# Shaping a nanobody against a transglycosylase SLT domain

The target is a transglycosylase SLT domain-containing protein from Candidatus Moranbacteria, possibly a single domain of the full protein.

Target sequence: MEEAVEFASEKTGVRKDFLMGMLVVESDLGRNTGQCSYREVEEGAERAYQNGQLSQRAYNTFIERREKIKGIAEKIGRDYEEVRVSCNPSRYAGTGGAMGIPQFMPDTWLLFEDKIGELVGKDNPDPWVVKDGVVAMALLLSDTPGVTKHNYYAERNAAKMYLSGTTSWQYDWYANQILYWASNYRRLLG

Its site combines a helical face rich in aromatic residues with neighbouring, more polar loops. The binder is a 124-residue nanobody, numbered sequentially along the chain rather than by an antibody scheme.

Starting binder: QVQLQESGGGLVQAGGSLRLSCAASGRTDGIKFMGWFRQAPGKEREFVATVHWRIGTAVYADFVKGRFTLSRDNAKNMVYLQMNSLKPEDTAVYYCGALEPYSPGGHRSATVYWGQGTQVTVSS

The predicted pose of the binder on its target:
């Protein structure tokens, strides 16, 4: 884990301790890349659709996303139904499926896939491989202005953008947890 | 859906203590954080304290330092806020919150569930 963080920090300019804080909160330092199999996400979406709890538009979006994760899994030699992903949330069945170390949805992974591969020296980077996933996380965080200057306010905003796509005050508690662990993660390393 | 019910608010003199409780019910297995926000008259709602549900470590706003303690009971889906050494500036409606990540479109978002709030009034 620490070698991958050092590598990603060097390649992207994202602060090493900030990446560590993100990894604690998002994946328990890689120990938890999701509580569900993709099969469980798929079954939940199908059940919700059959029960009238998903609109046709939402179901079509799920189907498109499923094709993306299937293609990603095939490229890296994984069984797309068995990969560990985020579970469906209680409100929006079929929106589970955040992948691997960075907890990227398939769409987001595909946006960064070529750049991740360039930085790690692979044609087909893998979200469940530590180095590849940490580089992916760092690339997304670096899109927020000021993060590569290690600005405190920018890092808070990048964390909220990572979680929610907004910098709303209602996500301050996520940013606060990230920055707490950025300063305290060594307690978890033993 | 997740429903949150606060209790324990009231009127207290400066220097006093109160204990707030929040019960979570419904489908709670997707909740990543629970915690407390507050809103004083004429001000925006502000962060007070939060706990990461798996890790269990509480994180506090700077103004709280040393006076409030957040604890949880996972078996009961409860969080508590022990508030000591209360000041008139702590007068506010206190909201329990829960955060559930989800992934609309191509990246994540999150739903924040709120309780109805409980009034804390600290008299001088």
């Amino acid at each position: 884990m620490e070698e991958a963080v050092e590598f990603a920090s060097e390649k992207t300019g994202v602060r090493k301790d900030f990446l560590m804080g993100m990894l604690v909160v998002e994946s328990d330092l890689g120990r938890n890349t999701g509580q569900c199999s993709y099969r469980e996400v798929e079954e939940g979406a199908e059940r919700a659709y059959q029960n009238g709890q998903l609109s046709q538009r939402a179901y079509n979006t799920f189907i498109e996303r499923r094709e993306k994760i299937k293609g990603i899994a095939e490229k890296i030699g994984r069984d797309y139904e068995e990969v560990r992903v985020s579970c469906n949330p209680s409100r929006y069945a079929g929106t589970g499926g955040a992948m691997g170390i960075p907890q990227f949805m398939p769409d987001t992974w595909l946006l960064f896939e070529d750049k991740i591969g360039e930085l790690v020296g692979k044609d087909n980077p893998d979200p469940w491989v530590v180095k590849d996933g940490v580089v992916a996380m760092a690339l997304l965080l670096s899109d927020t202005p000021g993060v590569t200057k290690h600005n405190y306010y920018a890092e808070r905003n990048a964390a909220k953008m990572y979680l929610s796509g907004t910098t709303s005050w209602q996500y301050d508690w996520y940013a606060n947890q990230i920055l707490y662990w950025a300063s305290n993660y060594r307690r978890l390393l033993g | 859906q997740v429903q949150l019910q606060e209790s324990g608010g009231g009127l207290v003199q400066a220097g006093g203590s109160l204990r707030l409780s929040c019960a979570a019910s419904g489908r709670t297995d997707g909740i990543k954080f629970m915690g407390w926000f507050r809103q004083a008259p004429g001000k925006e709602r502000e962060f007070v304290a939060t706990v990461h549900w798996r890790i269990g470590t509480a994180v506090y706003a700077d103004f709280v330092k040393g006076r409030f303690t957040l604890s949880r009971d996972n078996a009961k889906n409860m969080v508590y806020l022990q508030m000591n050494s209360l000041k008139p500036e702590d007068t506010a409606v206190y909201y329990c919150g829960a955060l559930e990540p989800y992934s609309p479109g191509g990246h994540r978002s999150a739903t924040v569930y709120w309780g109805q709030g409980t009034q804390v009034t600290v008299s001088s």

All structures and outcomes here are computed predictions, untested by experiment.

Initially, the binder's framework, CDR1 and CDR2 cover the target's Trp169, Trp173, Gln177 and Tyr180, while CDR3 reaches the target's Ser90, Met105, Leu163 and Tyr171. Each step mutates the best binder so far, called the incumbent, and is compared with it.

## 1. Gly97 to Asp

This mutation at the base of CDR3 ranks far lower. Glycine only grazes the target's Trp173, and aspartate finds no stable partner. The binder shifts, losing framework packing on the target's Trp169 and Trp173. There may be little room for a charged side chain here.

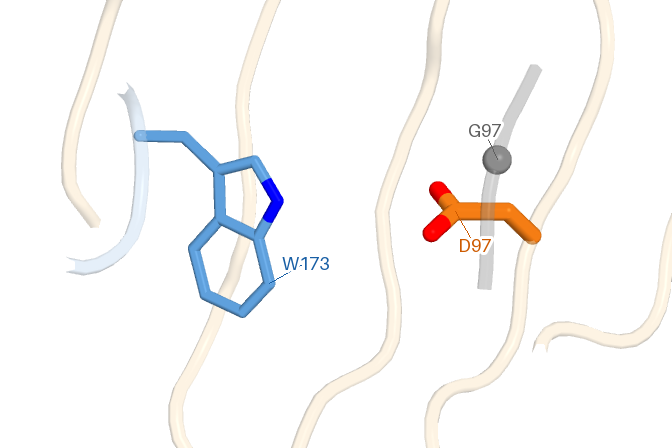
Gly97 to Asp near the target's Trp173, with the old side chain gray, the new one orange and target residues blue. The close-ups each come from a single predicted structure, whose polar contacts are dashed; only those that persist from model to model count as bonds in the text.

## 2. Arg27 to Lys, Phe33 to Trp, Leu99 to Ala

Together these rank far lower, and no reliable binding arrangement emerges. In the incumbent, Arg27 touches the target's Ser90, while Phe33 in CDR1 and Leu99 in CDR3 both pack against the target's Trp173. Tryptophan could crowd this patch and alanine could leave a gap, but the effects are not separated.

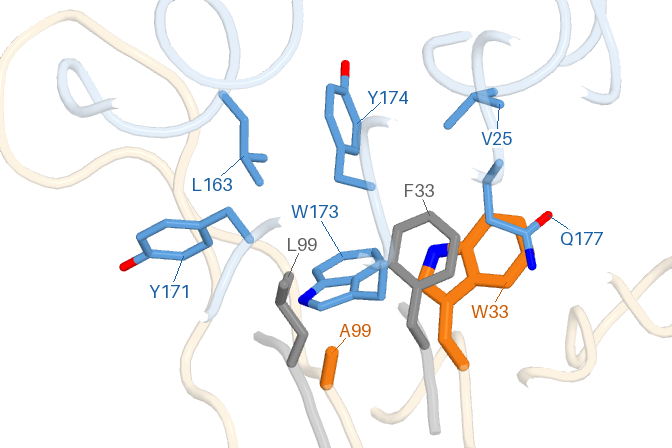
Phe33 to Trp and Leu99 to Ala, with the target's Leu163, Tyr171, Trp173 and Tyr174.

## 3. Leu99 to Val, Ser109 to Thr, Tyr113 to Gly

The design ranks lower. In a shifted pose, Val99 still reaches the target's Trp173 but misses Leu163 and Tyr171. Gly113 cannot keep tyrosine's hydrogen bond to the target's Ser90. Thr109 adds contacts with the target's Ser164, apparently too little to compensate.

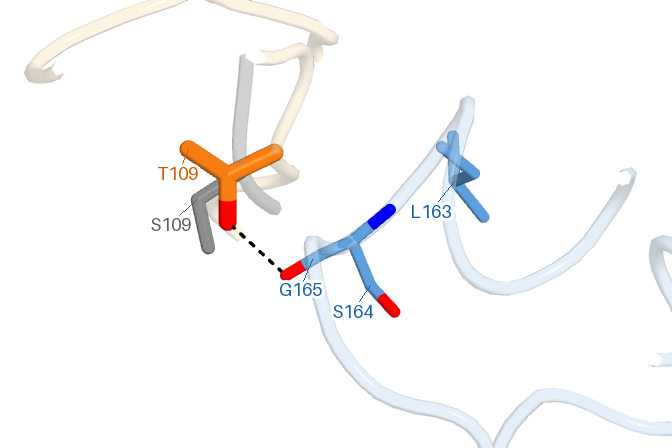
Ser109 to Thr beside the target's Leu163, Ser164 and Gly165.

## 4. Val59 to Ile, Glu100 to Asp, Pro104 to Val

This combination ranks far lower. Ile59 in CDR2 keeps the target's Gln177 and Tyr180 but loses Asn176. In CDR3, Asp100 gives up glutamate's packing on the target's Pro89 and its hydrogen bonds to Ser90. Position 104 remains a marginal contact.

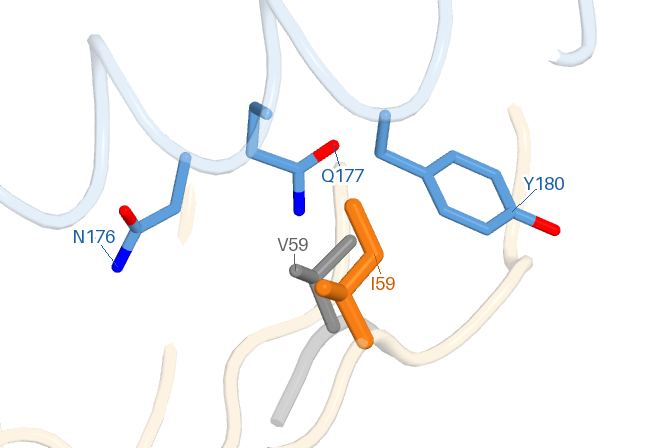
Val59 to Ile with the target's Asn176, Gln177 and Tyr180.

## 5. Glu100 to Asp

Alone, this mutation also ranks far lower, leaving the complex unresolved. Aspartate keeps the charge but is one methylene shorter, so it probably cannot reach the target's Ser90 loop. It could suffice to explain step 4. The starting binder remains the incumbent.

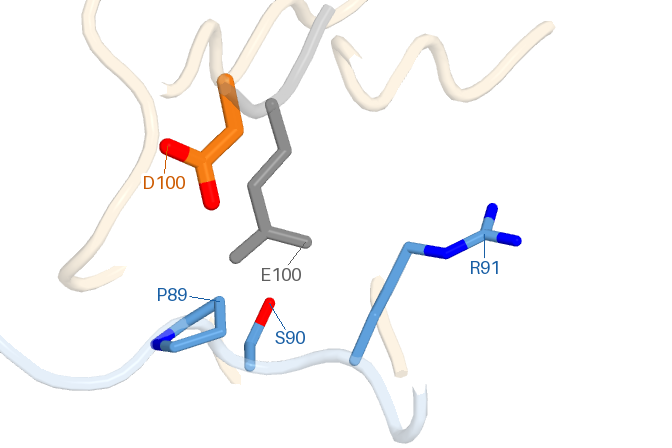
Glu100 to Asp near the target's Pro89, Ser90 and Arg91.

## 6. Phe33 to Leu, Pro104 to Tyr, Gly106 to Asn

The result ranks higher and becomes the incumbent. Leu33 preserves packing on the target's Trp173, Tyr174 and Gln177, so a ring is not essential there. In CDR3, Tyr104 rests on the target's Ala58, whereas proline made only a glancing contact. Asn106 trades a backbone hydrogen bond to the target's Thr108 for packing on Asp107. The gain belongs to the set as a whole.

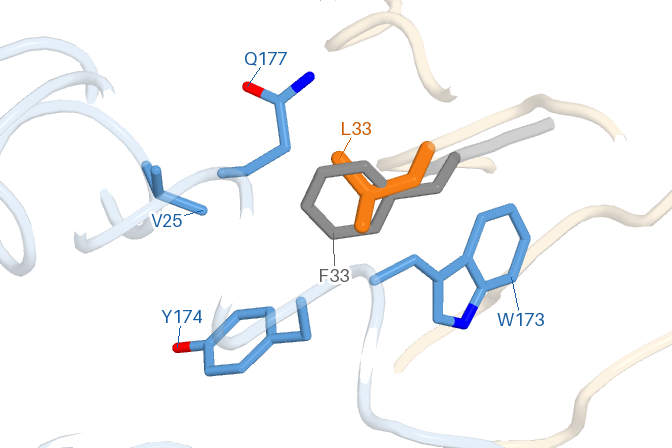
Phe33 to Leu among the target's Val25, Trp173, Tyr174 and Gln177.

## 7. Ile55 to Met, Leu99 to Phe, Thr111 to Tyr

These rank far lower, with no dependable placement of the binder. Beforehand, Ile55 in CDR2 packs on the target's Trp181 and Leu188, Leu99 meets the target's Leu163 and Trp173, and Thr111 skims the target's Arg91 and Ala93. Two added rings may overcrowd CDR3.

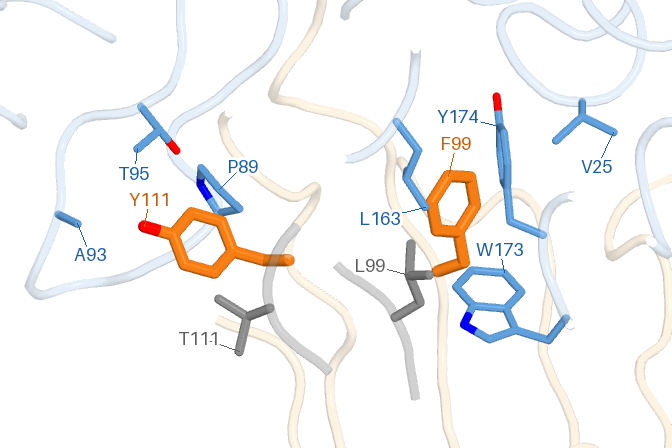
Leu99 to Phe and Thr111 to Tyr, with the target's Ala93, Leu163 and Trp173.

## 8. Ile55 to Ala, Val59 to Glu, Arg108 to Tyr

The variant ranks far lower, and its pose is uncertain. Ala55 offers less surface to the target's Trp181, Glu59 brings charge toward the target's Tyr180, and Tyr108 cannot form arginine's salt bridge with the target's Glu26. Any of these could contribute.

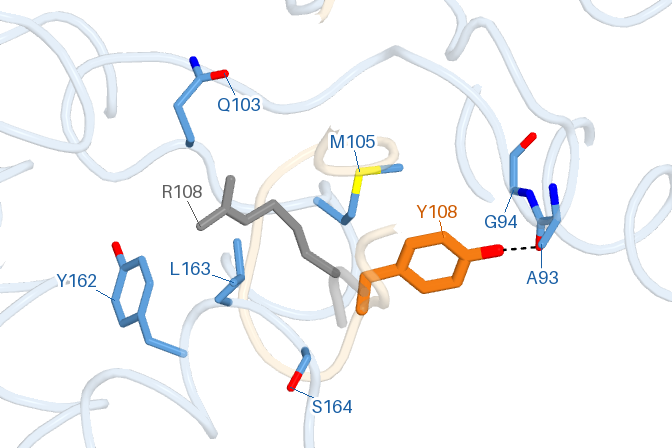
Arg108 to Tyr near the target's Met105, Tyr162 and Leu163.

## 9. Tyr102 to Thr, His107 to Leu, Val112 to Gln

This CDR3 trio ranks lower. Thr102 keeps the target's Pro89 but loses Ala93 and Gly94, and position 107 stays peripheral. Gln112 gains hydrogen bonds to the target's Gln170 and Trp173, yet framework packing on the target's Trp169 and Trp173 recedes. The polar gains may not repay that loss.

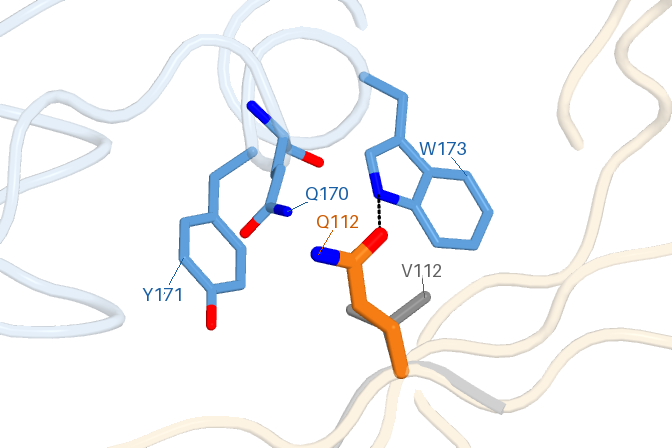
Val112 to Gln against the target's Gln170, Tyr171 and Trp173.

## 10. Trp53 to Ser, Ile55 to Leu, Ser103 to Phe

This design ranks higher, and all three mutations carry forward. Neither residue at 53 contacts the target steadily. Leu55 keeps the target's Trp181 and exchanges Leu188 for Val24. Phe103 retains the backbone pairing with the target's Thr95 and extends packing from Met105 to Ala98. Better nonpolar coverage is a plausible explanation, though no mutation is isolated.

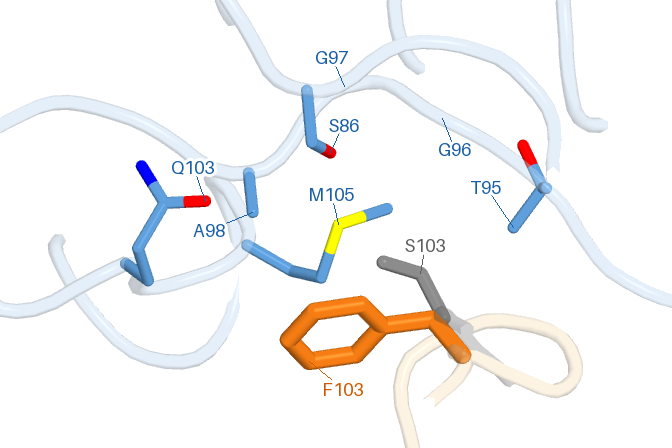
Ser103 to Phe with the target's Thr95, Ala98 and Met105.

## 11. Tyr102 to His

The ranking is essentially unchanged, so tyrosine stays. Histidine gives up packing on the target's Pro89 and Arg91, and the binder's Glu100 loses its hydrogen bonds to the target's Ser90. Those contacts seem dispensable in this background.

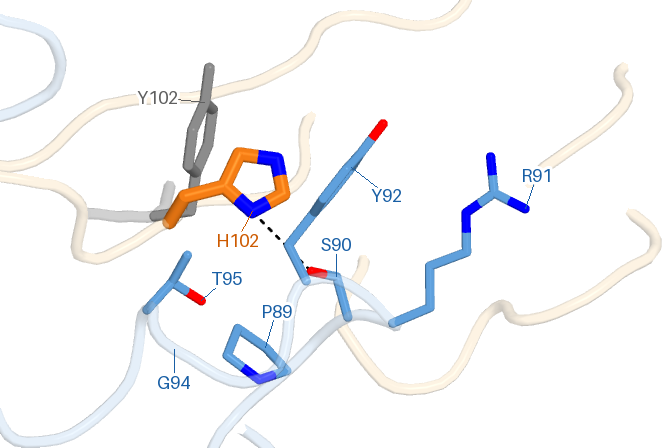
Tyr102 to His beside the target's loop from Pro89 to Thr95.

## 12. Ser109 to Val

Valine at this CDR3 position ranks higher, giving a new incumbent. Both side chains only brush the target's Leu163 and Ser164, so direct contacts do not explain the gain. Elsewhere, the binder's Arg54 and Leu55 engage the target's Val25 as His52 releases it, and the binder's Leu99 gains the target's Tyr171. Valine may act through loop shape.

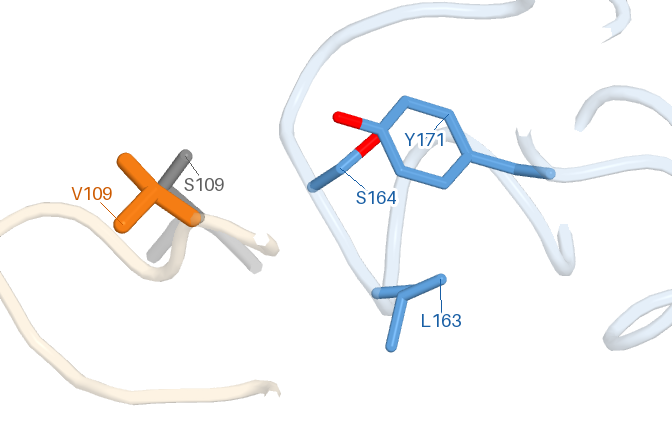
Ser109 to Val near the target's Leu163, Ser164 and Tyr171.

## 13. Arg27 to Tyr, Val59 to Leu, Gly105 to Ile

The three together rank lower. Tyr27 replaces a hydrogen bond to the target's Ser90 with packing, and Leu59 moves from the target's Asn176 to Gln177. Ile105 reaches the target's Thr61 and Arg65, where glycine made little contact. Meanwhile, framework packing on the target's Trp169 is lost, perhaps outweighing these additions.

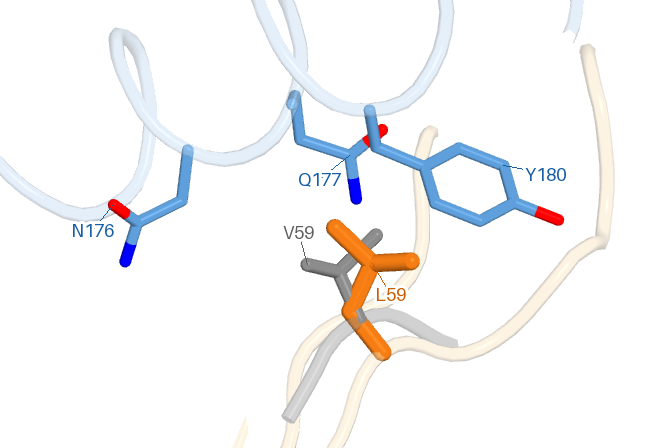
Val59 to Leu with the target's Asn176, Gln177 and Tyr180.

## 14. Tyr104 to Pro

Restoring proline ranks far lower. Tyrosine's packing on the target's Ala93 disappears, and proline scarcely reaches Thr95. The binder's Arg54 also loses its hydrogen bonds to the target's Val24 and Val25. This single mutation shows that Tyr104 matters in the incumbent, perhaps both for packing and because proline restricts the loop.

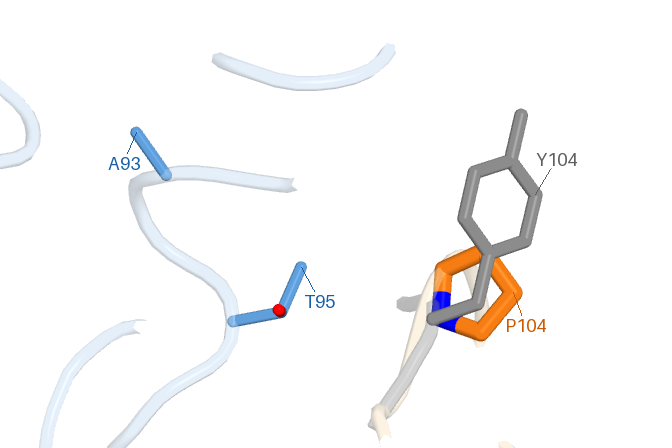
Tyr104 to Pro near the target's Ala93 and Thr95.

## 15. Val59 to Ile, Phe103 to His, Arg108 to Phe

The combination ranks far lower. Ile59 again misses the target's Asn176, and His103 loses the backbone pairing with the target's Thr95. Phe108 packs on the target's Tyr162 and Leu163 but forfeits the salt bridge to Glu26. Extra packing seems a poor exchange for these polar anchors.

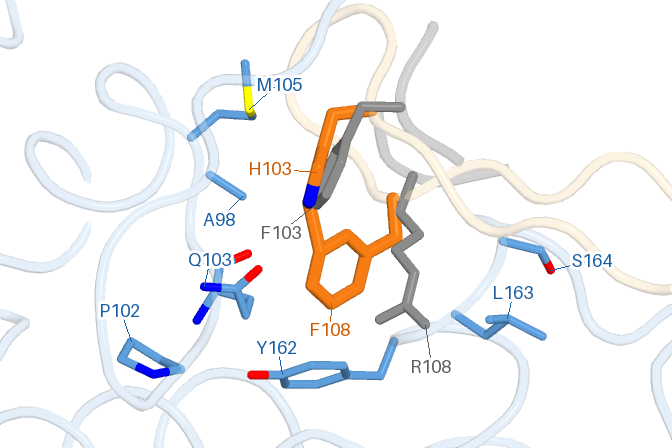
Phe103 to His and Arg108 to Phe, with the target's Ala98, Met105, Tyr162 and Leu163.

## What the target wants

The best design comes from step 12. It ranks far higher than the start, with a confidently predicted interface, and carries Leu33, Ser53, Leu55, Phe103, Tyr104, Asn106 and Val109.

Final binder: QVQLQESGGGLVQAGGSLRLSCAASGRTDGIKLMGWFRQAPGKEREFVATVHSRLGTAVYADFVKGRFTLSRDNAKNMVYLQMNSLKPEDTAVYYCGALEPYFYGNHRVATVYWGQGTQVTVSS

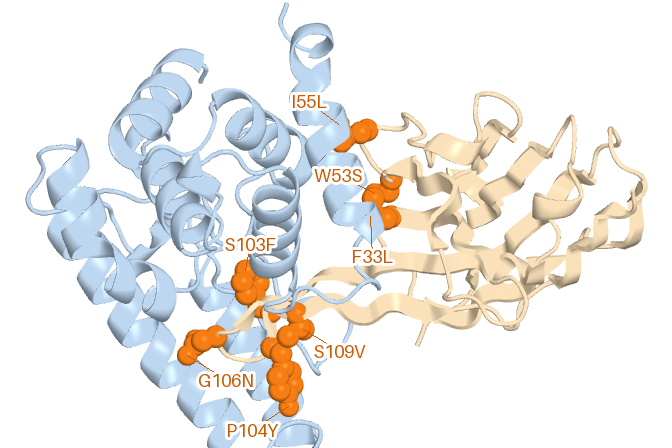
The final complex, with the target pale blue, the binder pale orange and mutated side chains as orange spheres.

On the helical face, the predictions favor well-fitted nonpolar side chains. The binder's Leu33 and Leu99 meet the target's Trp173, its Leu55 covers the target's Val24, Val25 and Trp181, and its Val59 touches the target's Asn176 and Tyr180. Framework residues Phe37, Arg45 and Trp114 hold the target's Trp169.

Against the loops, they favor aromatic binder residues at 103 and 104, and long charged side chains: Glu100 pairs with the target's Arg91, and Arg108 with the target's Glu26. Valine is preferred to serine at binder position 109, while 102 tolerates histidine.

The clearest things to avoid in the binder are aspartate at 97 or 100 and a return to proline at 104. Resizing Leu99 or replacing Val59 or Arg108 also looks unfavorable, although that evidence comes only from combined mutations.